Student: The target is a carrier domain-containing protein from a Bacteroidota bacterium, possibly just one domain of it: MDKREIREFVVGLLKEKLLLFDISGDELNDKFDLVKSGLLDSMAFIDLIAETEEKYEIEIDFEKLADSPGFSTMGGLISFIINA

The starting minibinder is: DEEEEEELEEEEKEDFRQLIRKFAKEAKKKIDELAEQIAEALEEGDEELAEELIRKYKRYKRLYERLRKVLEEAEEKERRRKR

This is the structural model for those sequences.
Amino acid sequence: MDKREIREFVVGLLKEKLLLFDISGDELNDKFDLVKSGLLDSMAFIDLIAETEEKYEIEIDFEKLADSPGFSTMGGLISFIINA
Amino acid sequence: DEEEEEELEEEEKEDFRQLIRKFAKEAKKKIDELAEQIAEALEEGDEELAEELIRKYKRYKRLYERLRKVLEEAEEKERRRKR
Repeated sequence: MDKREIREFVVGLLKEKLLLFDISGDELNDKFDLVKSGLLDSMAFIDLIAETEEKYEIEIDFEKLADSPGFSTMGGLISFIINA
Repeated sequence: DEEEEEELEEEEKEDFRQLIRKFAKEAKKKIDELAEQIAEALEEGDEELAEELIRKYKRYKRLYERLRKVLEEAEEKERRRKR
């Protein structure tokens, strides 16, 4: 899996919300927190996880998430997708 | 003081437990919504829609179970702290 490809997929899933919040896709850097920023509520974030797991046929390891407080950032999410 | 450091670490884990608990709650809500949609699709005889909804249902159910596992471990550590 390619980090750039995963980022492009995730940005595509967020397209409608980015328009609502007037956020460009380039502002979604690795440190942008999708939940704490208010871009995604908890249901939308869970929907995002479910769709990424389906796309890449993976299961994100939530036990490791407890050790990674930045898991809801773009970089954290992409890292967990790559390492699943 | 080692006991003080352990207490601070548990507070940080408590913040994550609250976030994960919120995620589990939303996943459970989605599961319940999908169960209703599956029943409606089957009643209407829309087998293709029902199969799609069942796949989503299973995905959210597995996600919920994984989130609950993290919470169970955290709650077990909380009981040890309590005495």

Where do they meet?

Tutor: Two binder helices cover a mostly helical site. The target offers a hydrophobic patch, including M43, F45, I46, F62 and loop residue F71, bordered by acidic D47, E53, E54, E59 and E63. All structures and binding outcomes here are predictions, with no measurements behind them. Each binder mutant is compared with the reference, the best design so far.

Student: Binder K22, in helix 1, rests against target S42. What does K22Q do?

Tutor: It ranks about level. Glutamine keeps that contact and adds a hydrogen bond, apparently to little benefit.

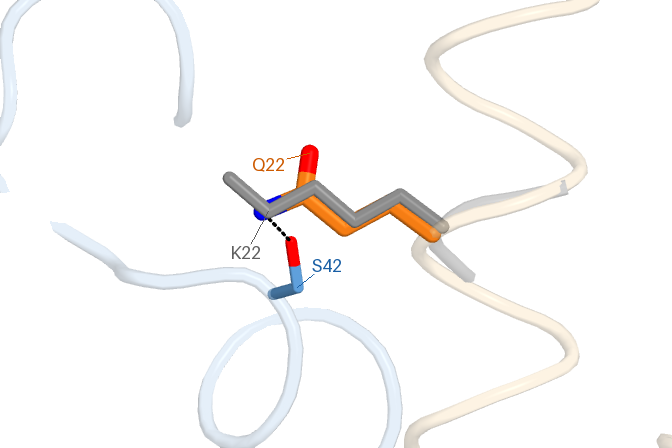
K22Q beside target S42, with the old side chain gray, the new one orange and target residues blue. In every panel, a dashed line is a polar contact in that particular model; a bond that most other predictions lack is treated as absent in the text.

Student: What about E26I/R66Y/V70T? E26 touches target S42 and M43. In helix 2, R66 pairs with target E53 and hydrogen-bonds to the I60 backbone, while V70 meets target F62 and E63.

Tutor: It underperforms badly in silico, with no reliable placement. Tyrosine cannot replace arginine's charge, but any of the three mutations could be responsible.

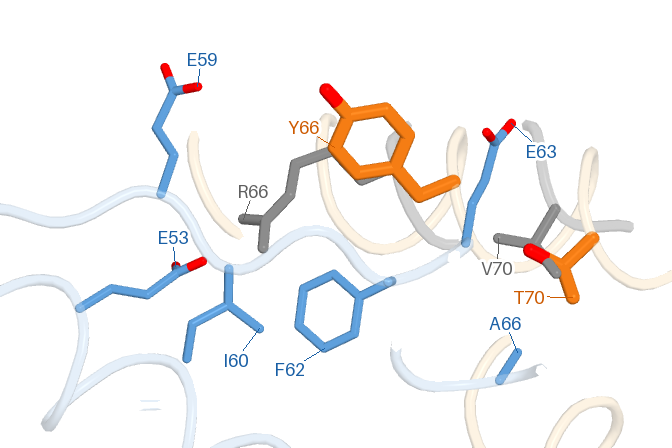
R66Y and V70T near target E53, I60, F62 and E63.

Student: And A27Y/R59Y/Y60R? A27 grazes target I46, R59 pairs with target E54, and Y60 lies on target I46 and A50, hydrogen-bonding to D47.

Tutor: The ranking hardly moves. Neither new tyrosine holds a contact, but binder R60 pairs with target D47, and binder R17 with target D67. Gains and losses may cancel.

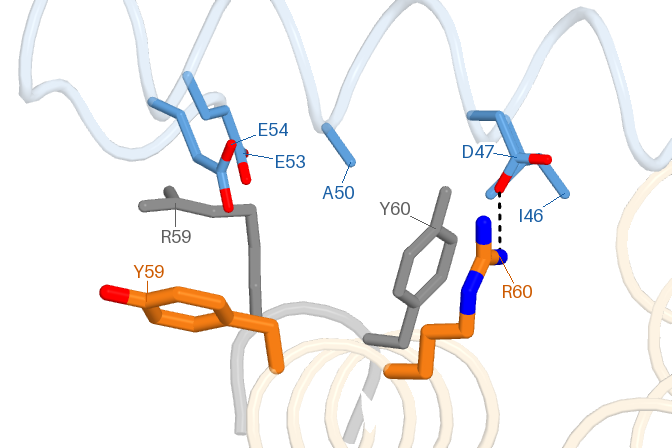
Y60R and R59Y near target D47, A50 and E54.

Student: What of R59F alone, where arginine touches target A50 and pairs with E54?

Tutor: It ranks lower and has no dependable pose. Lost charge pairing might matter, but the previous mutant tolerated that, so the cause is uncertain.

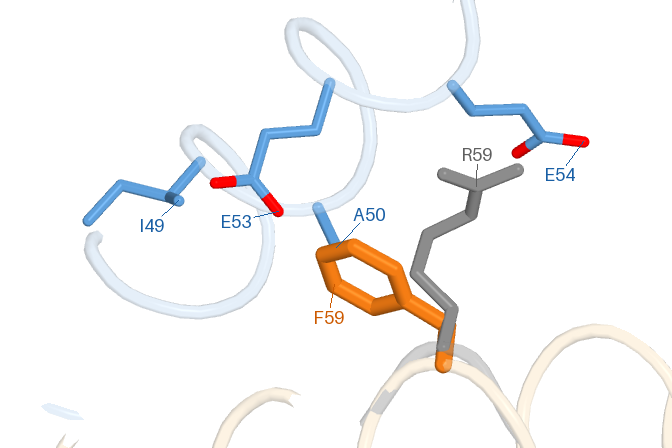
R59F near target A50, E53 and E54.

Student: Binder F16, in helix 1, leans on target loop residues P69 and F71. How does F16I fare?

Tutor: It outperforms the reference in silico and replaces it. Isoleucine keeps both contacts and adds target A66, suggesting that a compact, branched hydrophobe fits this corner better.

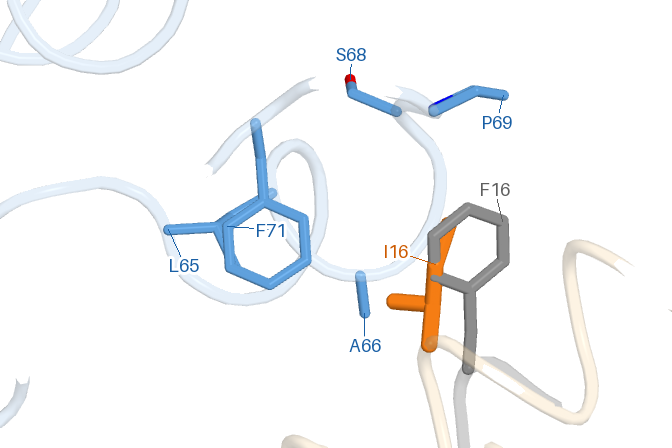
F16I among target A66, P69 and F71.

Student: Next is E12R/F23I/R62K. E12 brushes target P69, F23 nestles among target S42, F45, I46 and F71, and R62 pairs with target E59.

Tutor: This ranks far lower, without a trustworthy pose. Isoleucine may underfill the space F23 occupies, though that mutation isn't isolated.

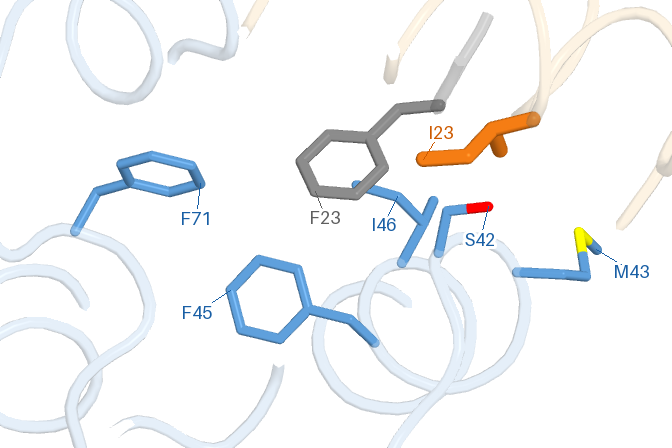
F23I facing target S42, F45, I46 and F71.

Student: And L19Y/R59K/L67G? L19 touches target V35 and F71, R59 pairs with target E54, and L67 covers target F62.

Tutor: It falls far below the reference, and its placement is uncertain. Tyrosine could crowd the loops, while glycine removes a hydrophobic side chain and tends to destabilize helices.

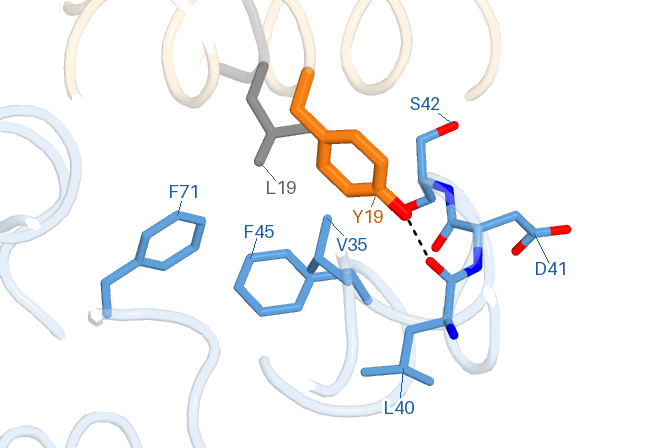
L19Y near target V35, F45 and F71.

Student: How about Y60F/L67V/E73R? Y60 hydrogen-bonds to target D47, L67 touches target F62, and E73 sits near like-charged target E63.

Tutor: It underperforms in silico. Binder F60, lacking the hydroxyl, meets target M43 instead. V67 still touches target F62, and R73 only skims E63. Binder F23 loses target F45 and F71, so shifted packing may be the cost.

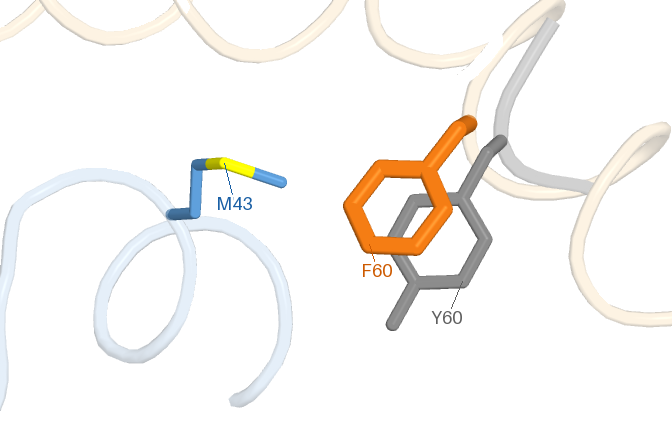
Y60F beside target M43, with the old binder laid onto the new pose.

Student: What happens with L19Q/R59K/L67Y? The old residues touch target V35 and F71, E54, and F62, respectively.

Tutor: The ranking drops steeply. Binder Q19 keeps only target F71, K59 switches to pairing with target E51, and Y67 reaches target I46 as well as F62. Polar groups may suit the hydrophobic patch poorly.

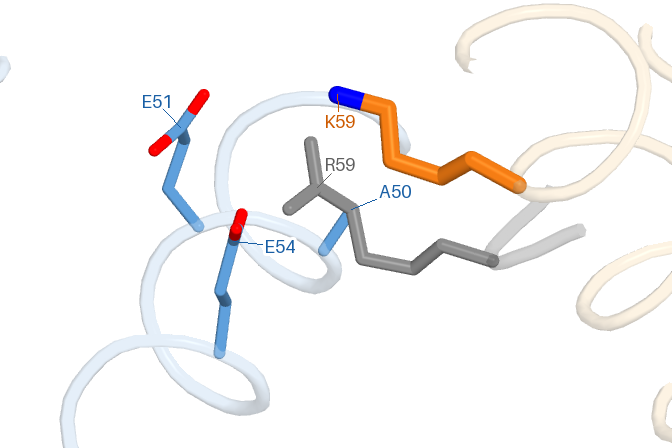
R59K near target A50, E51 and E54.

Student: And L19I/R62H/V70W? L19 meets target V35 and F71, R62 pairs with target E59, and V70 touches target F62 and E63.

Tutor: That ranks lower. Binder W70 additionally reaches target A66, but I19 loses target V35, and H62 offers target E59 only a hydrogen bond. Those losses may outweigh the extra packing.

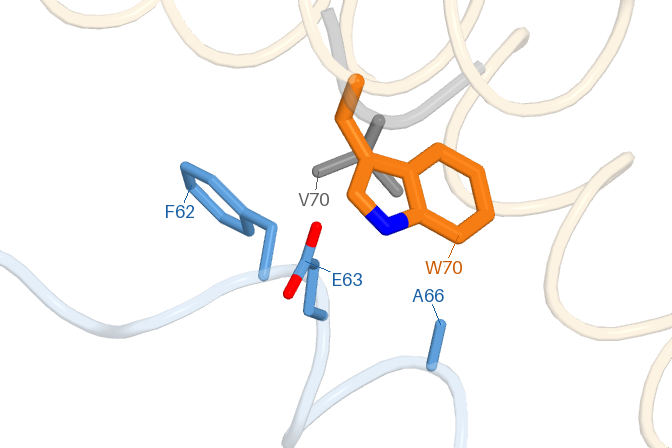
V70W against target F62, E63 and A66.

Student: What about E26A/K30R/L63N? E26 touches target S42 and M43, K30 touches target M43, and L63 touches target F62.

Tutor: It ranks higher, becoming the reference. Binder A26 keeps target M43, R30 adds a salt bridge to target D47, and N63 hydrogen-bonds to target E53 while retaining F62. Dropping an acid and adding polar partners plausibly suits this acidic surface, though credit can't be divided.

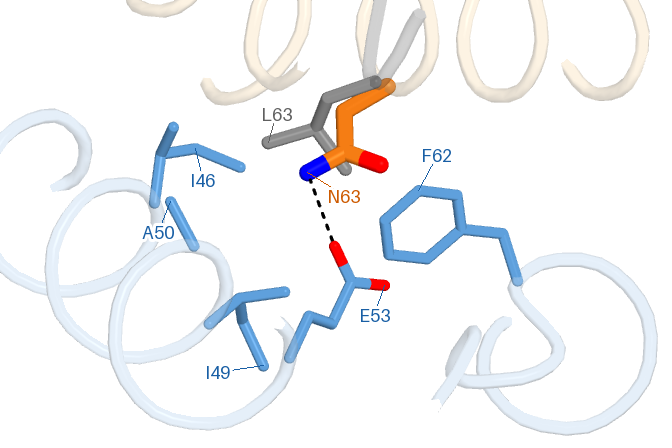
L63N near target E53 and F62.

Student: Then E12L/F23V/A26I? E12 grazes target P69, F23 sits in the hydrophobic patch, and A26 touches target M43.

Tutor: It underperforms heavily in silico, with no convincing pose. Valine may leave a gap at 23, or isoleucine may crowd position 26.

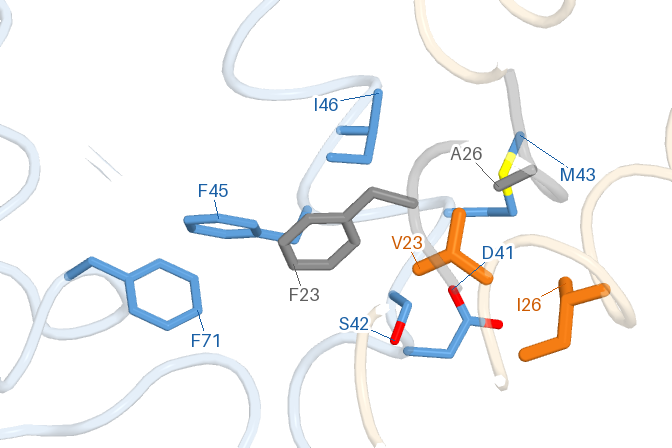
F23V and A26I near target M43, F45, I46 and F71.

Student: And R62G/N63E/V70R? R62 pairs with target E59, N63 hydrogen-bonds to target E53, and V70 lies against target F62 and E63.

Tutor: It ranks much lower and cannot be placed reliably. Removing a positive charge and putting glutamate beside target E53 probably works against the acidic border.

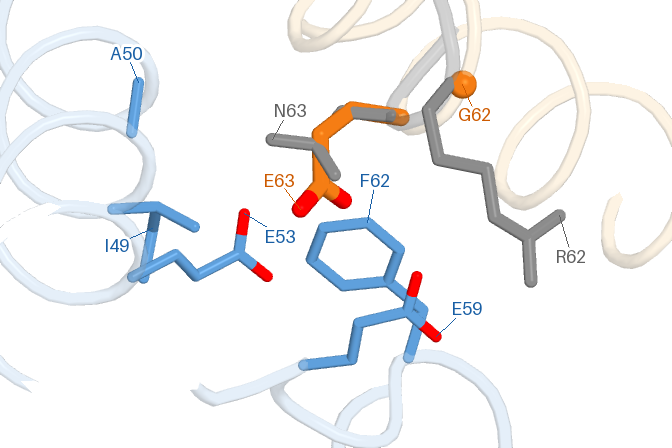
N63E and R62G near target E53, E59 and F62, with the mutant laid onto the earlier design's pose.

Student: How does E12L/A26V/R62H do? The old residues brush target P69, touch M43 and pair with E59, respectively.

Tutor: Far lower in rank, with an unresolved pose. Every mutant so far with a branched residue at 26, or without R62, has lost ground, but these effects aren't separated.

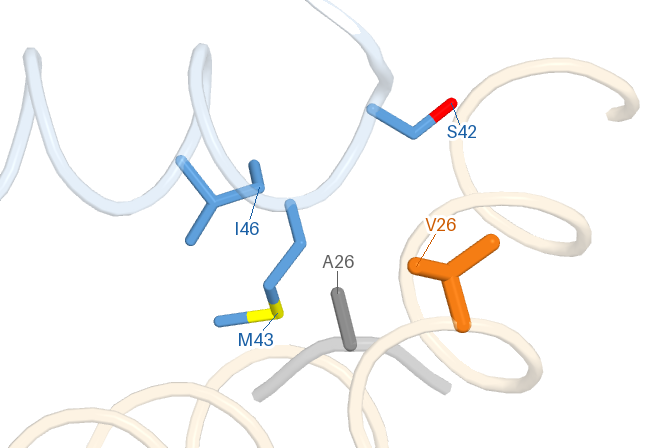
A26V near target S42, M43 and I46.

Student: What about A27E/R55Y/R66N? A27 grazes target I46, R55 has no lasting contact, and R66 engages target E53, E59, F62 and the I60 backbone.

Tutor: It underperforms in silico. Binder E27 meets target I46 and Y55 stays unengaged. N66 retains only target F62, so losing arginine's reach and charge is a plausible cause.

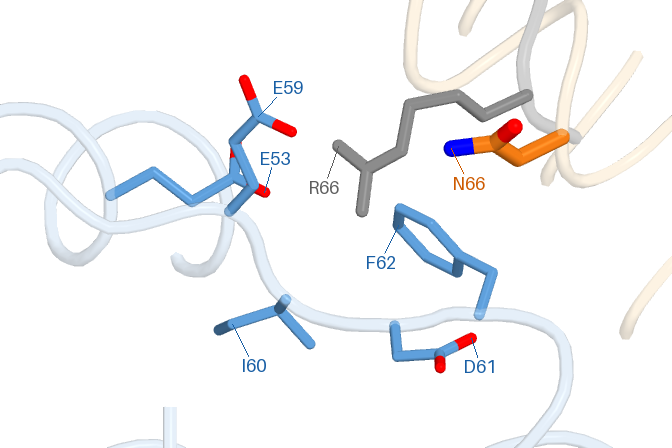
R66N near target E53, E59, I60 and F62.

Student: And F23H/R30E/R66E? F23 occupies the hydrophobic patch, while R30 and R66 pair with target D47 and E53.

Tutor: It ranks far lower, with no credible pose. Both charge reversals would be expected to repel the target's acids, and histidine makes a central contact more polar.

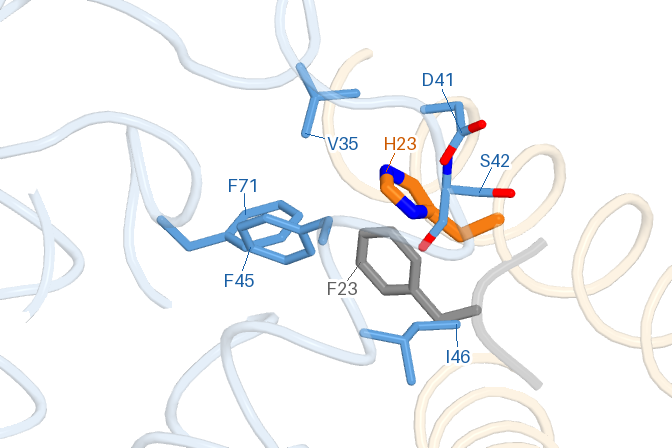
F23H facing target F45, I46 and F71.

Student: What does K29L/R59I/E73R do? K29 touches target M43, R59 touches target A50 and E54 and pairs with E53, and E73 sits near target E63.

Tutor: It outperforms the reference in silico and takes its place. Binder L29 rests on target M43, I59 on A50 and E54, and R73 pairs with E63. Binder K56 pairs with target E54, and R62 picks up target E53 as R66 releases it. Hydrophobic packing and relieved repulsion may both help, although E73R also appeared in a lower-ranked mutant.

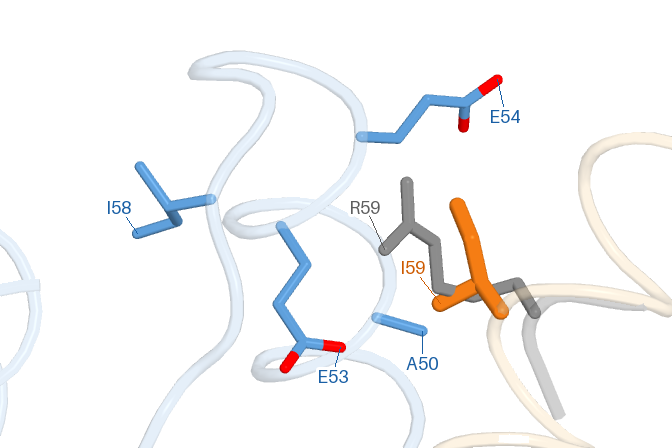
R59I near target A50, E53 and E54.

Student: And E52K/K56L/A74F? K56 pairs with target E51 and E54, while E52 and A74 make no stable contact.

Tutor: It ties, roughly, so the reference stays. Binder K52 remains unengaged, L56 just brushes target E54, and F74 skims target A66. Those peripheral salt bridges seem dispensable in this combination.

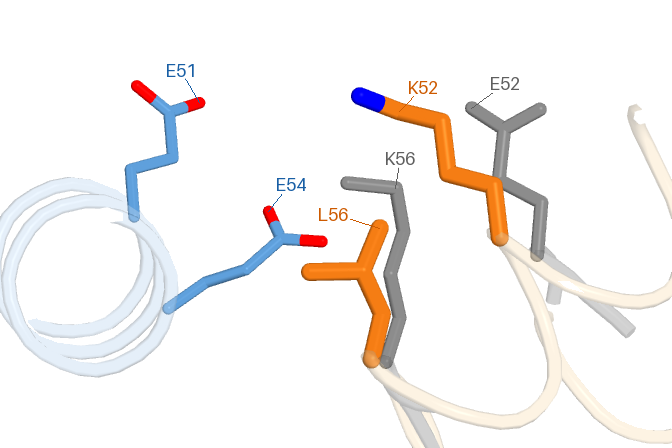
K56L and E52K near target E51 and E54.

Student: What about F23W/E52K/A74F? F23 touches target S42, F45, I46 and F71, and the other two have no lasting partners.

Tutor: It ranks lower. Binder W23 also reaches target F62 and A66, but binder I16 loses target F71 and V70 loses target F62. Since the accompanying mutations were tolerated in the previous mutant, tryptophan's bulk is the likeliest cause.

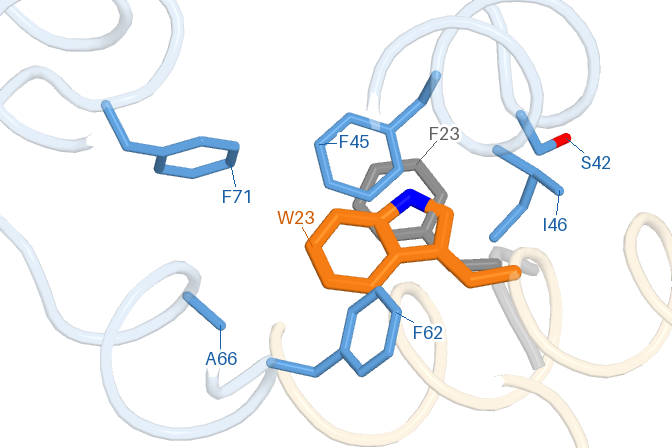
F23W among target F45, I46, F62, A66 and F71.

Student: Which design comes out best?

Tutor: The one carrying F16I/E26A/K29L/K30R/R59I/L63N/E73R, which ranks far higher than the start and has a confidently predicted interface: DEEEEEELEEEEKEDIRQLIRKFAKAAKLRIDELAEQIAEALEEGDEELAEELIRKYKIYKRNYERLRKVLERAEEKERRRKR

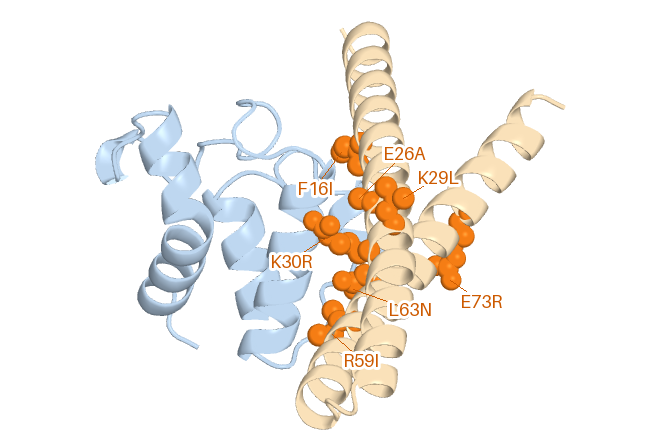
The final complex, with the target pale blue, the binder pale orange and changed side chains as orange spheres.

Student: So what does this target want from a binder?

Tutor: The predictions favor well-fitted hydrophobes on its patch. That means binder F23 against target F45, I46 and F71, I16 and L19 by the F71 loop, small A26 with L29 at target M43, and L67 and V70 over target F62. Binder I59 and Y60 cover target A50.

Around the acidic border, they favor positive charges and hydrogen-bond donors: binder R30 and Y60 for target D47, R62 and N63 for target E53, R62 and R66 for target E59, and R73 for target E63.

They disfavor acids facing that border, replacing F23, L19, R62 or R66, and branched residues at 26, though most of this evidence comes from combined mutations. Extra bulk that merely touches more of the target is no guarantee of better predicted binding.